# Reshaping a nanobody's interface with a DUF1987 domain-containing protein

The surface this nanobody covers on its target, a DUF1987 domain-containing protein, has two parts. One is a group of loops offering charged side chains, a tyrosine and exposed backbone. Beside it lies a helical face where acidic and hydrophobic residues mix.

Target sequence: MDTLIIEGSSKTPKVVFDADKGDLLLEGRSIPENSLEFYIPLMEWLDDYSQEVNTDTIVHMKLEYFNTSSSKCILDFFRKLETISKRGNKISVKWYYEEDDEDMLEAGEDYEAIVGLPFVMVEQEEV

Starting nanobody: QVQLQESGGGLVQPGGSLRLSCAASGFTIGDYLMSWVRQAPGEGREWVSDIKSRSGKIFYADSVKGRFTIARDNVKNTLYLLMDSLKSDDTAVYYCAREGMGRVFGGSDGGIHWGQGTQVTVSS

Predicted structure:
Amino acid sequence: MDTLIIEGSSKTPKVVFDADKGDLLLEGRSIPENSLEFYIPLMEWLDDYSQEVNTDTIVHMKLEYFNTSSSKCILDFFRKLETISKRGNKISVKWYYEEDDEDMLEAGEDYEAIVGLPFVMVEQEEV
Amino acid sequence: QVQLQESGGGLVQPGGSLRLSCAASGFTIGDYLMSWVRQAPGEGREWVSDIKSRSGKIFYADSVKGRFTIARDNVKNTLYLLMDSLKSDDTAVYYCAREGMGRVFGGSDGGIHWGQGTQVTVSS
């Protein structure tokens, strides 16, 4: 299936979902005025991805910041990935955070606590 | 109660300078993503600059980079926008905005809080 590519902006992250490699990337800031509208194409891509078997998937969450409405969309995104994982695909999440960004680390730990996917917290000097 | 009050707008000639202020009450500005957003007549809102909560990391729109400076004074609980080399295209109402960080637990303070805006007019 085709790679999903969405250009990043000052308010929305860059998206690169590559089914062949099993790499799903969100990078940047998620502060859209309409979070549902932004995330719908990602959710639809995952529906198609669930029909196409890939043995391993790594989700790279490289968000520098995200707002409250995005947090609910991200939870729904992870819930859909959980459902896909139950079909036999191995799915893991890399949650990137900047070295001194305790808020972003804690946000990742919140998701890890309630989402049934393995998370790896990745510290970086800059995200 | 959360309040944001902008000031410092006015009429200025091209090439001039202005300093906008946004006095915040009811919350600590250092805890939030704070932004300047502008709206020219007949146009949508355009993001200008923001400053991240704890780290103080700063971002600018390409259209203002090198000319505008965002600053935060946590003691006075005030956000600033220093505007240099003003152009007619900078004519707009400038708003101060507060955005909360999302959390799975306790993200109930979400939503953007806006100030009333201050008019900046760049005209010869």

Numbering is sequential along each chain, not by an antibody scheme. At the start, the binder's CDR2 forms salt bridges with the target, while CDR3 follows the backbone of target Y65 and F66 and reaches the helix spanning target D103 to I114.

All structures and effects on binding here are computed rather than measured. Each mutant is compared with the baseline, the best design so far, and all replacements are in the binder.

## The loop around target Y65

The mutant L33->V, in CDR1, makes the modelled interface deteriorate sharply. Leucine rests against target I31 and Y65, whereas the valine mutant cannot be placed reliably. The shorter, beta-branched side chain may fit this hydrophobic patch less well.

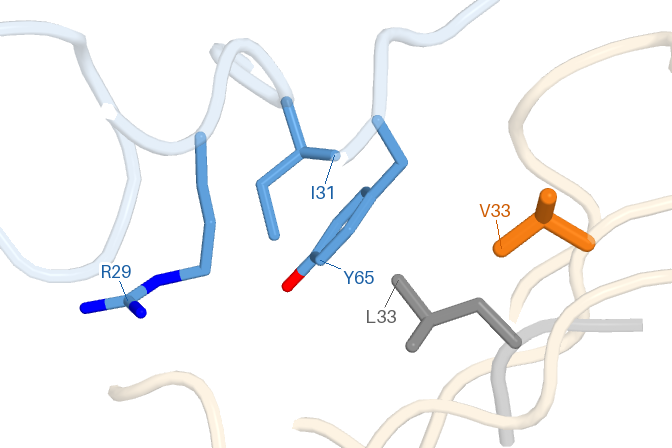
L33->V beside target R29, I31 and Y65, with the old side chain gray, the new one orange and target residues blue. Only one of the repeated predictions is pictured each time, with dashes for its possible hydrogen bonds; some don't hold up in repeat predictions, and the text doesn't count them.

With G100->E and F105->G together in CDR3, the modelled interface deteriorates. Binder G100 only grazes target residues 65 to 68, while binder F105 lies against target D110 and I114. Removing that ring plausibly costs packing, but the mutant's position is uncertain and neither replacement is isolated.

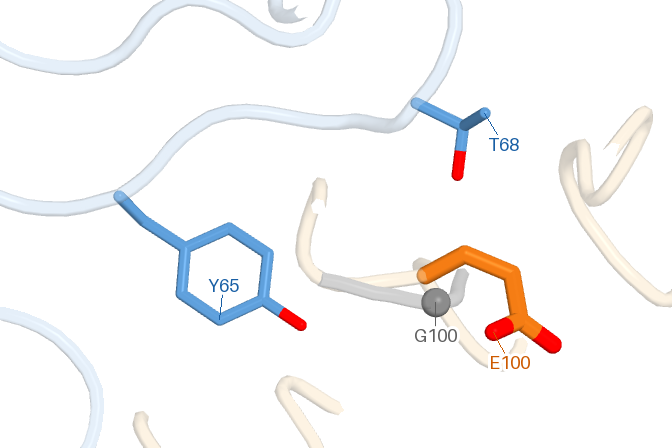
G100->E near target Y65 and T68.

Combining F59->Q in CDR2 with G100->L and G107->F in CDR3 causes a large deterioration in the model. Binder F59 normally covers target R29 and E64, and the two glycines contact little or nothing. No dependable bound arrangement emerges to show which replacement matters.

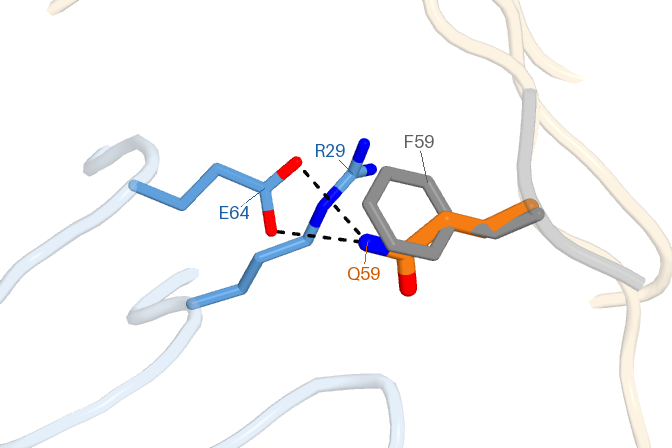
F59->Q near target R29 and E64.

## CDR3 and the helical face

The next mutant carries S53->N in CDR2 with V104->P and S108->P in CDR3, and the modelled interface improves. Where serine merely brushes the surface, binder N53 meets target Y65 and hydrogen-bonds to target D103. Binder P104 keeps valine's contacts with target D110, Y111 and I114, and position 108 still has no lasting contact.

Elsewhere, binder R103 gains a backbone hydrogen bond to target S71. Binder K52 loses its hydrogen bond to target E64, binder K57 its salt bridge to target E98, and binder F105 its contact with target D110. Asparagine's longer reach or the prolines' stiffening of the loop could explain the net gain. All three replacements join the baseline.

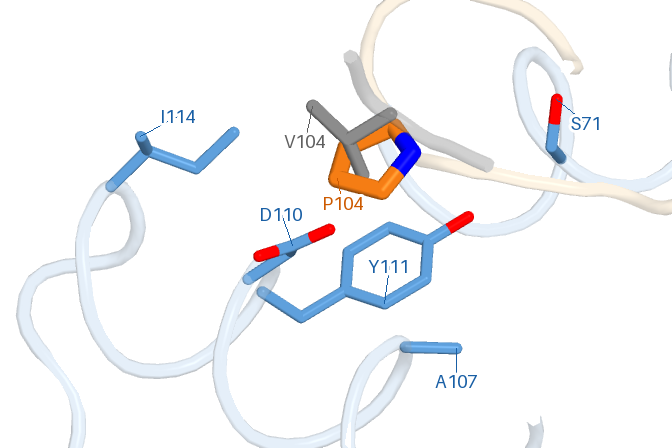
V104->P among target S71, A107, D110, Y111 and I114.

G107->S, also in CDR3, improves the modelled interface and is carried forward. Neither residue touches the target consistently, so the contacts do not explain the gain.

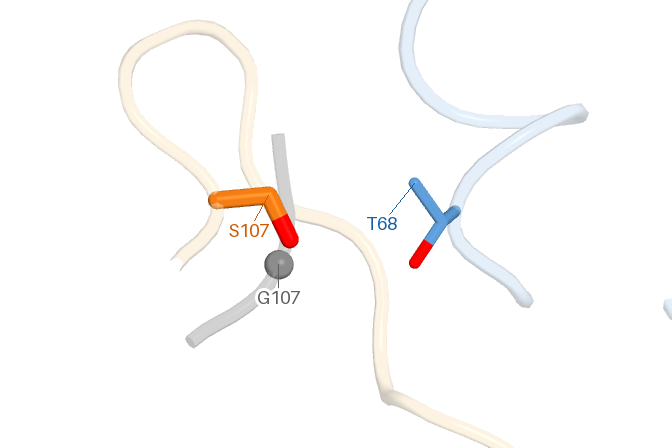
G107->S shown with target T68.

## CDR1 and its neighbours

When L33->V is paired with F59->P, the modelled interface deteriorates severely. In the baseline, the leucine contacts target Y65 and the phenylalanine target R29; the mutant has no trustworthy placement. Valine was already damaging alone, so proline's share is unknown.

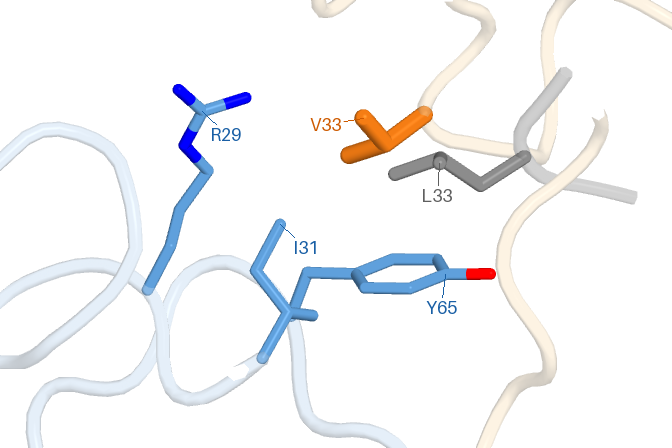
L33->V near target R29, I31 and Y65.

L33->W, R54->H and G100->F together bring a steep deterioration of the modelled interface. The baseline has binder L33 against target Y65 and binder R54, in CDR2, salt-bridged to target D103. Two bulky rings might crowd the target loop, and histidine is usually uncharged, but without a reliable complex these remain guesses.

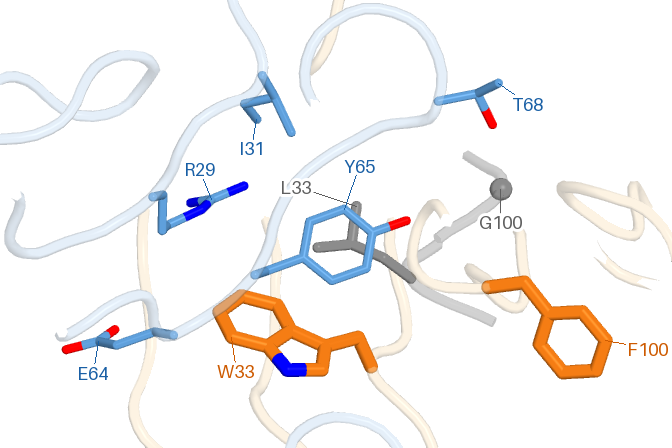
L33->W and G100->F with target R29, I31, E64, Y65 and T68.

## The charged patches

With R103->L and P104->G in CDR3, the modelled interface deteriorates greatly. Arginine makes salt bridges with target E106 and D110, touches target A107 and has a backbone hydrogen bond to target S71. Leucine only leans on target D110. Glycine gives up proline's helical patch and just skims target T68, so both losses probably contribute.

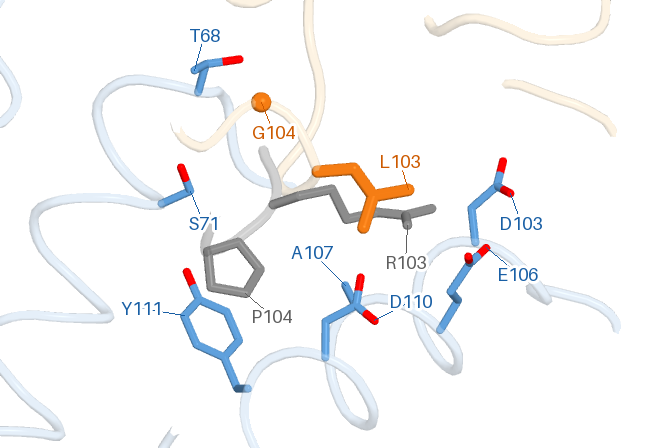
R103->L and P104->G with target T68, S71, E106, A107, D110 and Y111.

The single CDR2 replacement K57->M makes the modelled interface deteriorate sharply. Lysine's salt bridge with target E64 gives way to a backbone hydrogen bond with target R29. Binder framework residue W47 also parts from target S10, and binder N53 loses its bond to target D103. Methionine is similar in length but neutral, which suggests that charge matters here.

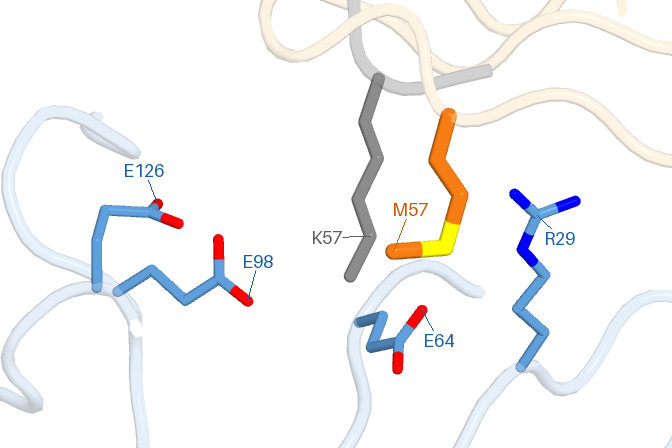
K57->M near target R29, E64, E98 and E126.

For F59->E, the modelled interface deteriorates. Glutamate might be expected to pair with target R29, yet it hardly touches the residue that the ring lay against. Binder L33 gains contacts with target R29, I31 and Y65, but binder N53 loses its bond to target D103. A broad ring seems to suit this spot better than a complementary charge.

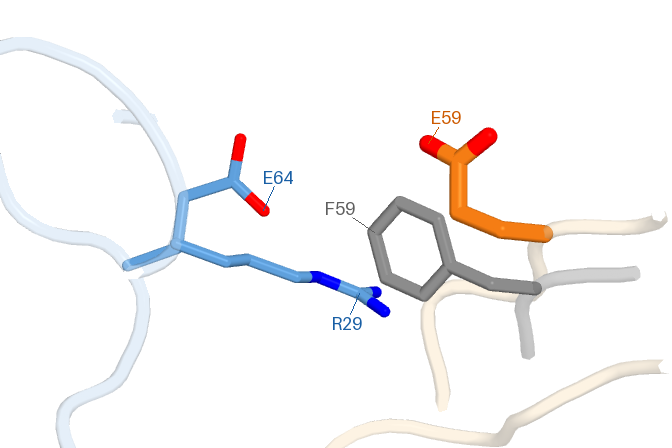
F59->E beside target R29 and E64.

## CDR3 from loop to helix

Pairing G100->E with G106->Q improves the modelled interface. Binder E100 makes a backbone hydrogen bond to target Y65, where glycine had only glancing contact, and binder Q106 now lightly touches target T68. Both enter the baseline, though neither can be credited alone. E100 also appeared in the mutant that deteriorated with F105->G, so a poor combination need not rule out each of its parts.

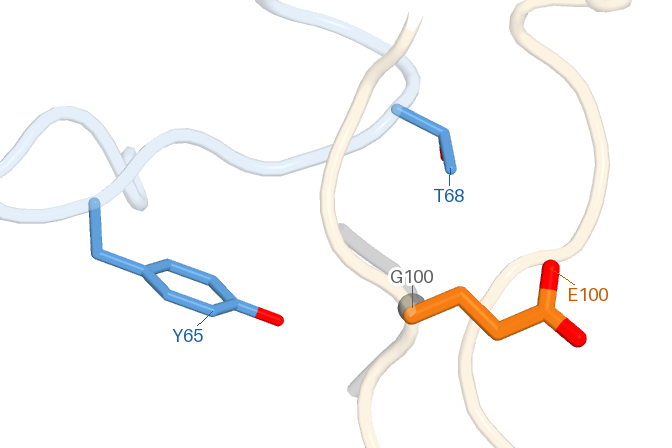
G100->E beside target Y65 and T68.

M101->N with P104->V produces a large deterioration in the model. Methionine nestles against target Y65, D103 and M104 and makes a backbone hydrogen bond to that tyrosine; asparagine keeps only the tyrosine packing. Valine has no stable contact, although it reached the helix in the starting design, hinting that the loop has shifted. Backbone hydrogen bonds to target S71 and T68 also disappear, and new contacts at target Y65 and N67 do not compensate.

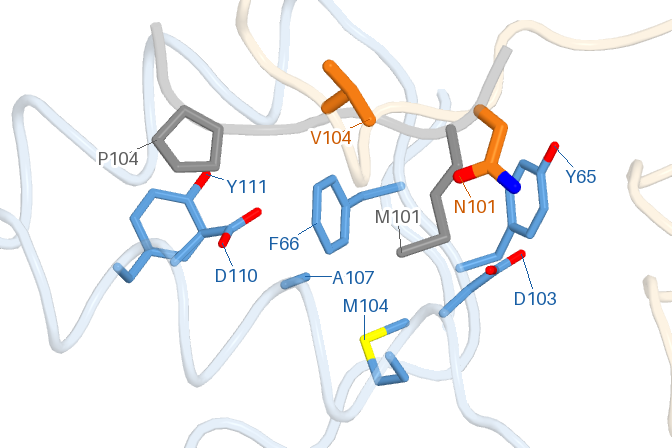
M101->N and P104->V with target Y65, D103, M104, D110 and Y111.

After R103->F, the modelled interface deteriorates strongly. The ring lies against target D103, E106 and A107 but cannot form arginine's salt bridges with target E106 and D110. The hydrogen bond to target S71 goes, as does the one from binder E100 to target Y65. Packing alone appears insufficient on this acidic helix.

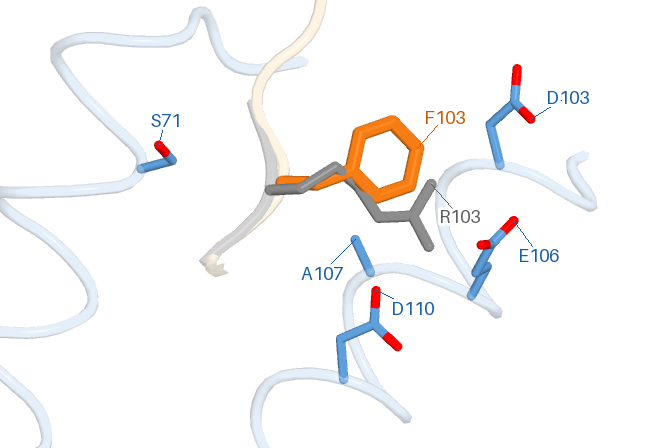
R103->F among target S71, D103, E106, A107 and D110.

## Around target R29 and E64

D50->E and F59->I, both in CDR2, make the modelled interface deteriorate severely. In the baseline, the aspartate pairs with target R29 while the phenylalanine covers target R29 and E64. A longer acid and a smaller hydrophobic group may disturb this shared site, though the mutant's binding geometry is unresolved.

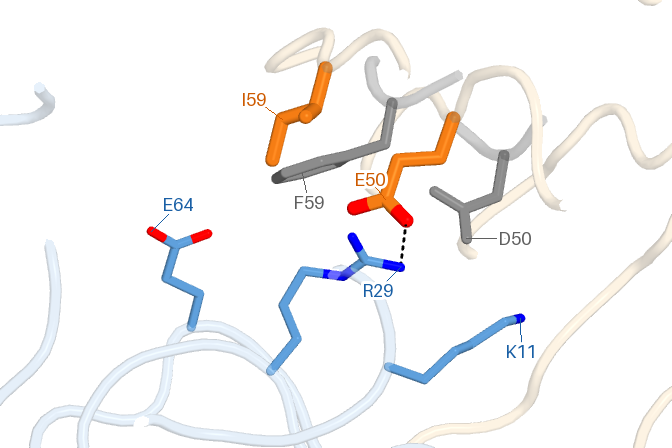
D50->E and F59->I near target K11, R29 and E64.

The mutant combining K57->R with F105->L and G110->E in CDR3 shows a large deterioration of the modelled interface. Arginine keeps the salt bridge to target E64 and adds others to target E98 and E126, while leucine still meets target I114. However, binder position 110 loses its backbone hydrogen bond to target T68, which binder P108 picks up, and binder E100 loses its bond to target Y65. A rearranged CDR3 may outweigh the extra salt bridges.

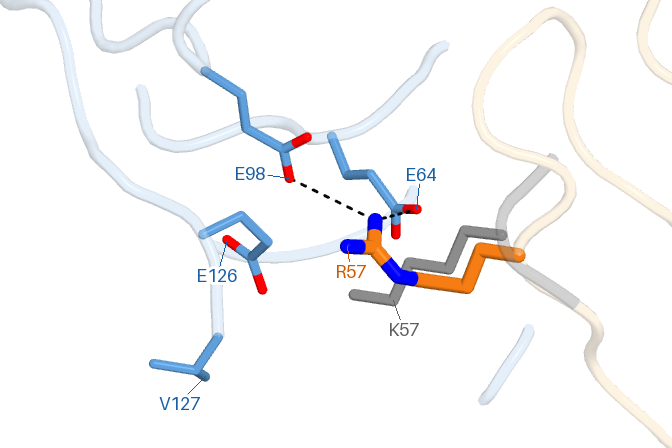
K57->R with target E64, E98, E126 and V127.

With F59->D and the CDR3 replacements E99->I and E100->W, the modelled interface deteriorates steeply. These remove the ring over target R29 and E64 and alter both glutamates that make backbone hydrogen bonds to target Y65. No convincing complex is predicted, leaving the cause open.

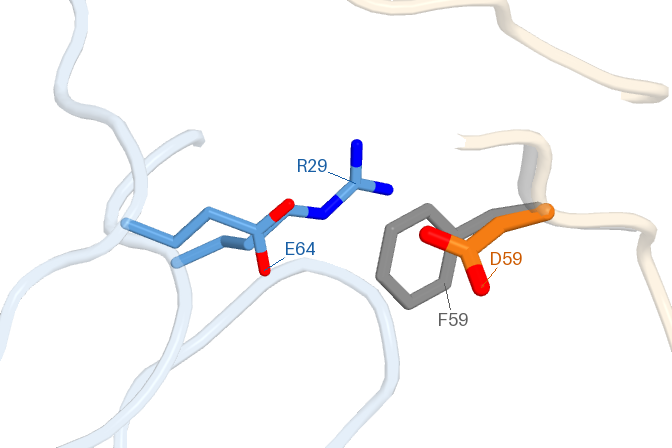
F59->D near target R29 and E64, with the mutant laid onto the baseline's pose.

## The helix at target E106 and D110

R103->N makes the modelled interface deteriorate greatly. Asparagine preserves the backbone hydrogen bond to target S71, but neither the helix packing nor the salt bridges with target E106 and D110. Binder W47, E100 and G110 lose contacts too. As with leucine and phenylalanine, the likely problem is the absence of a long, positively charged side chain.

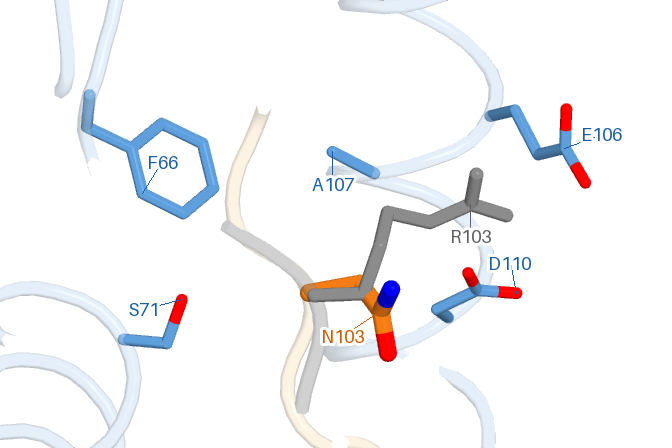
R103->N among target F66, S71, E106, A107 and D110.

## The whole interface

The best design carries S53->N, G100->E, V104->P, G106->Q, G107->S and S108->P. Its modelled interface is confidently predicted and improves greatly on the start.

Final nanobody: QVQLQESGGGLVQPGGSLRLSCAASGFTIGDYLMSWVRQAPGEGREWVSDIKNRSGKIFYADSVKGRFTIARDNVKNTLYLLMDSLKSDDTAVYYCAREEMGRPFQSPDGGIHWGQGTQVTVSS

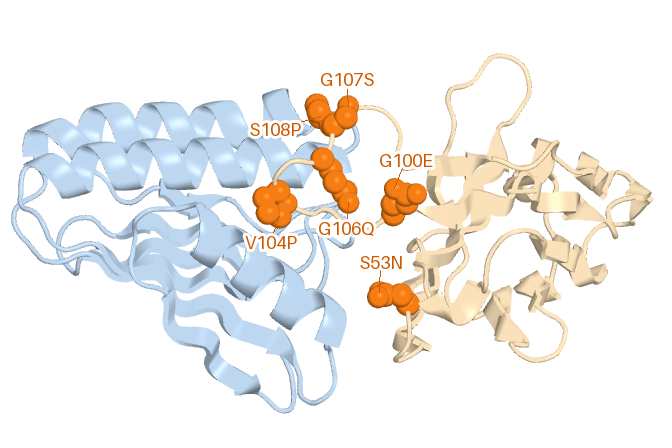
The final complex, with the target pale blue, the binder pale orange and side chains that differ from the start as orange spheres.

On the helical face, the predictions favor arginine at binder position 103 to pair with target E106 and D110, followed by nonpolar P104 and F105 near target I114. Along the central target loop, they favor a CDR3 that keeps its backbone hydrogen bonds to target Y65, F66 and T68, with binder M101 reaching target Y65 and M104. Serine is preferred to glycine at binder position 107, while the other retained replacements are supported only as groups.

Elsewhere on the binder, they favor leucine at 33 against target Y65, aspartate at 50 and an aromatic ring at 59 against target R29, and lysine at 57 facing target E64. The changes most clearly predicted to cost binding, and so to avoid, are neutral residues at binder positions 57 and 103, shortening L33, and exchanging F59 for an acid.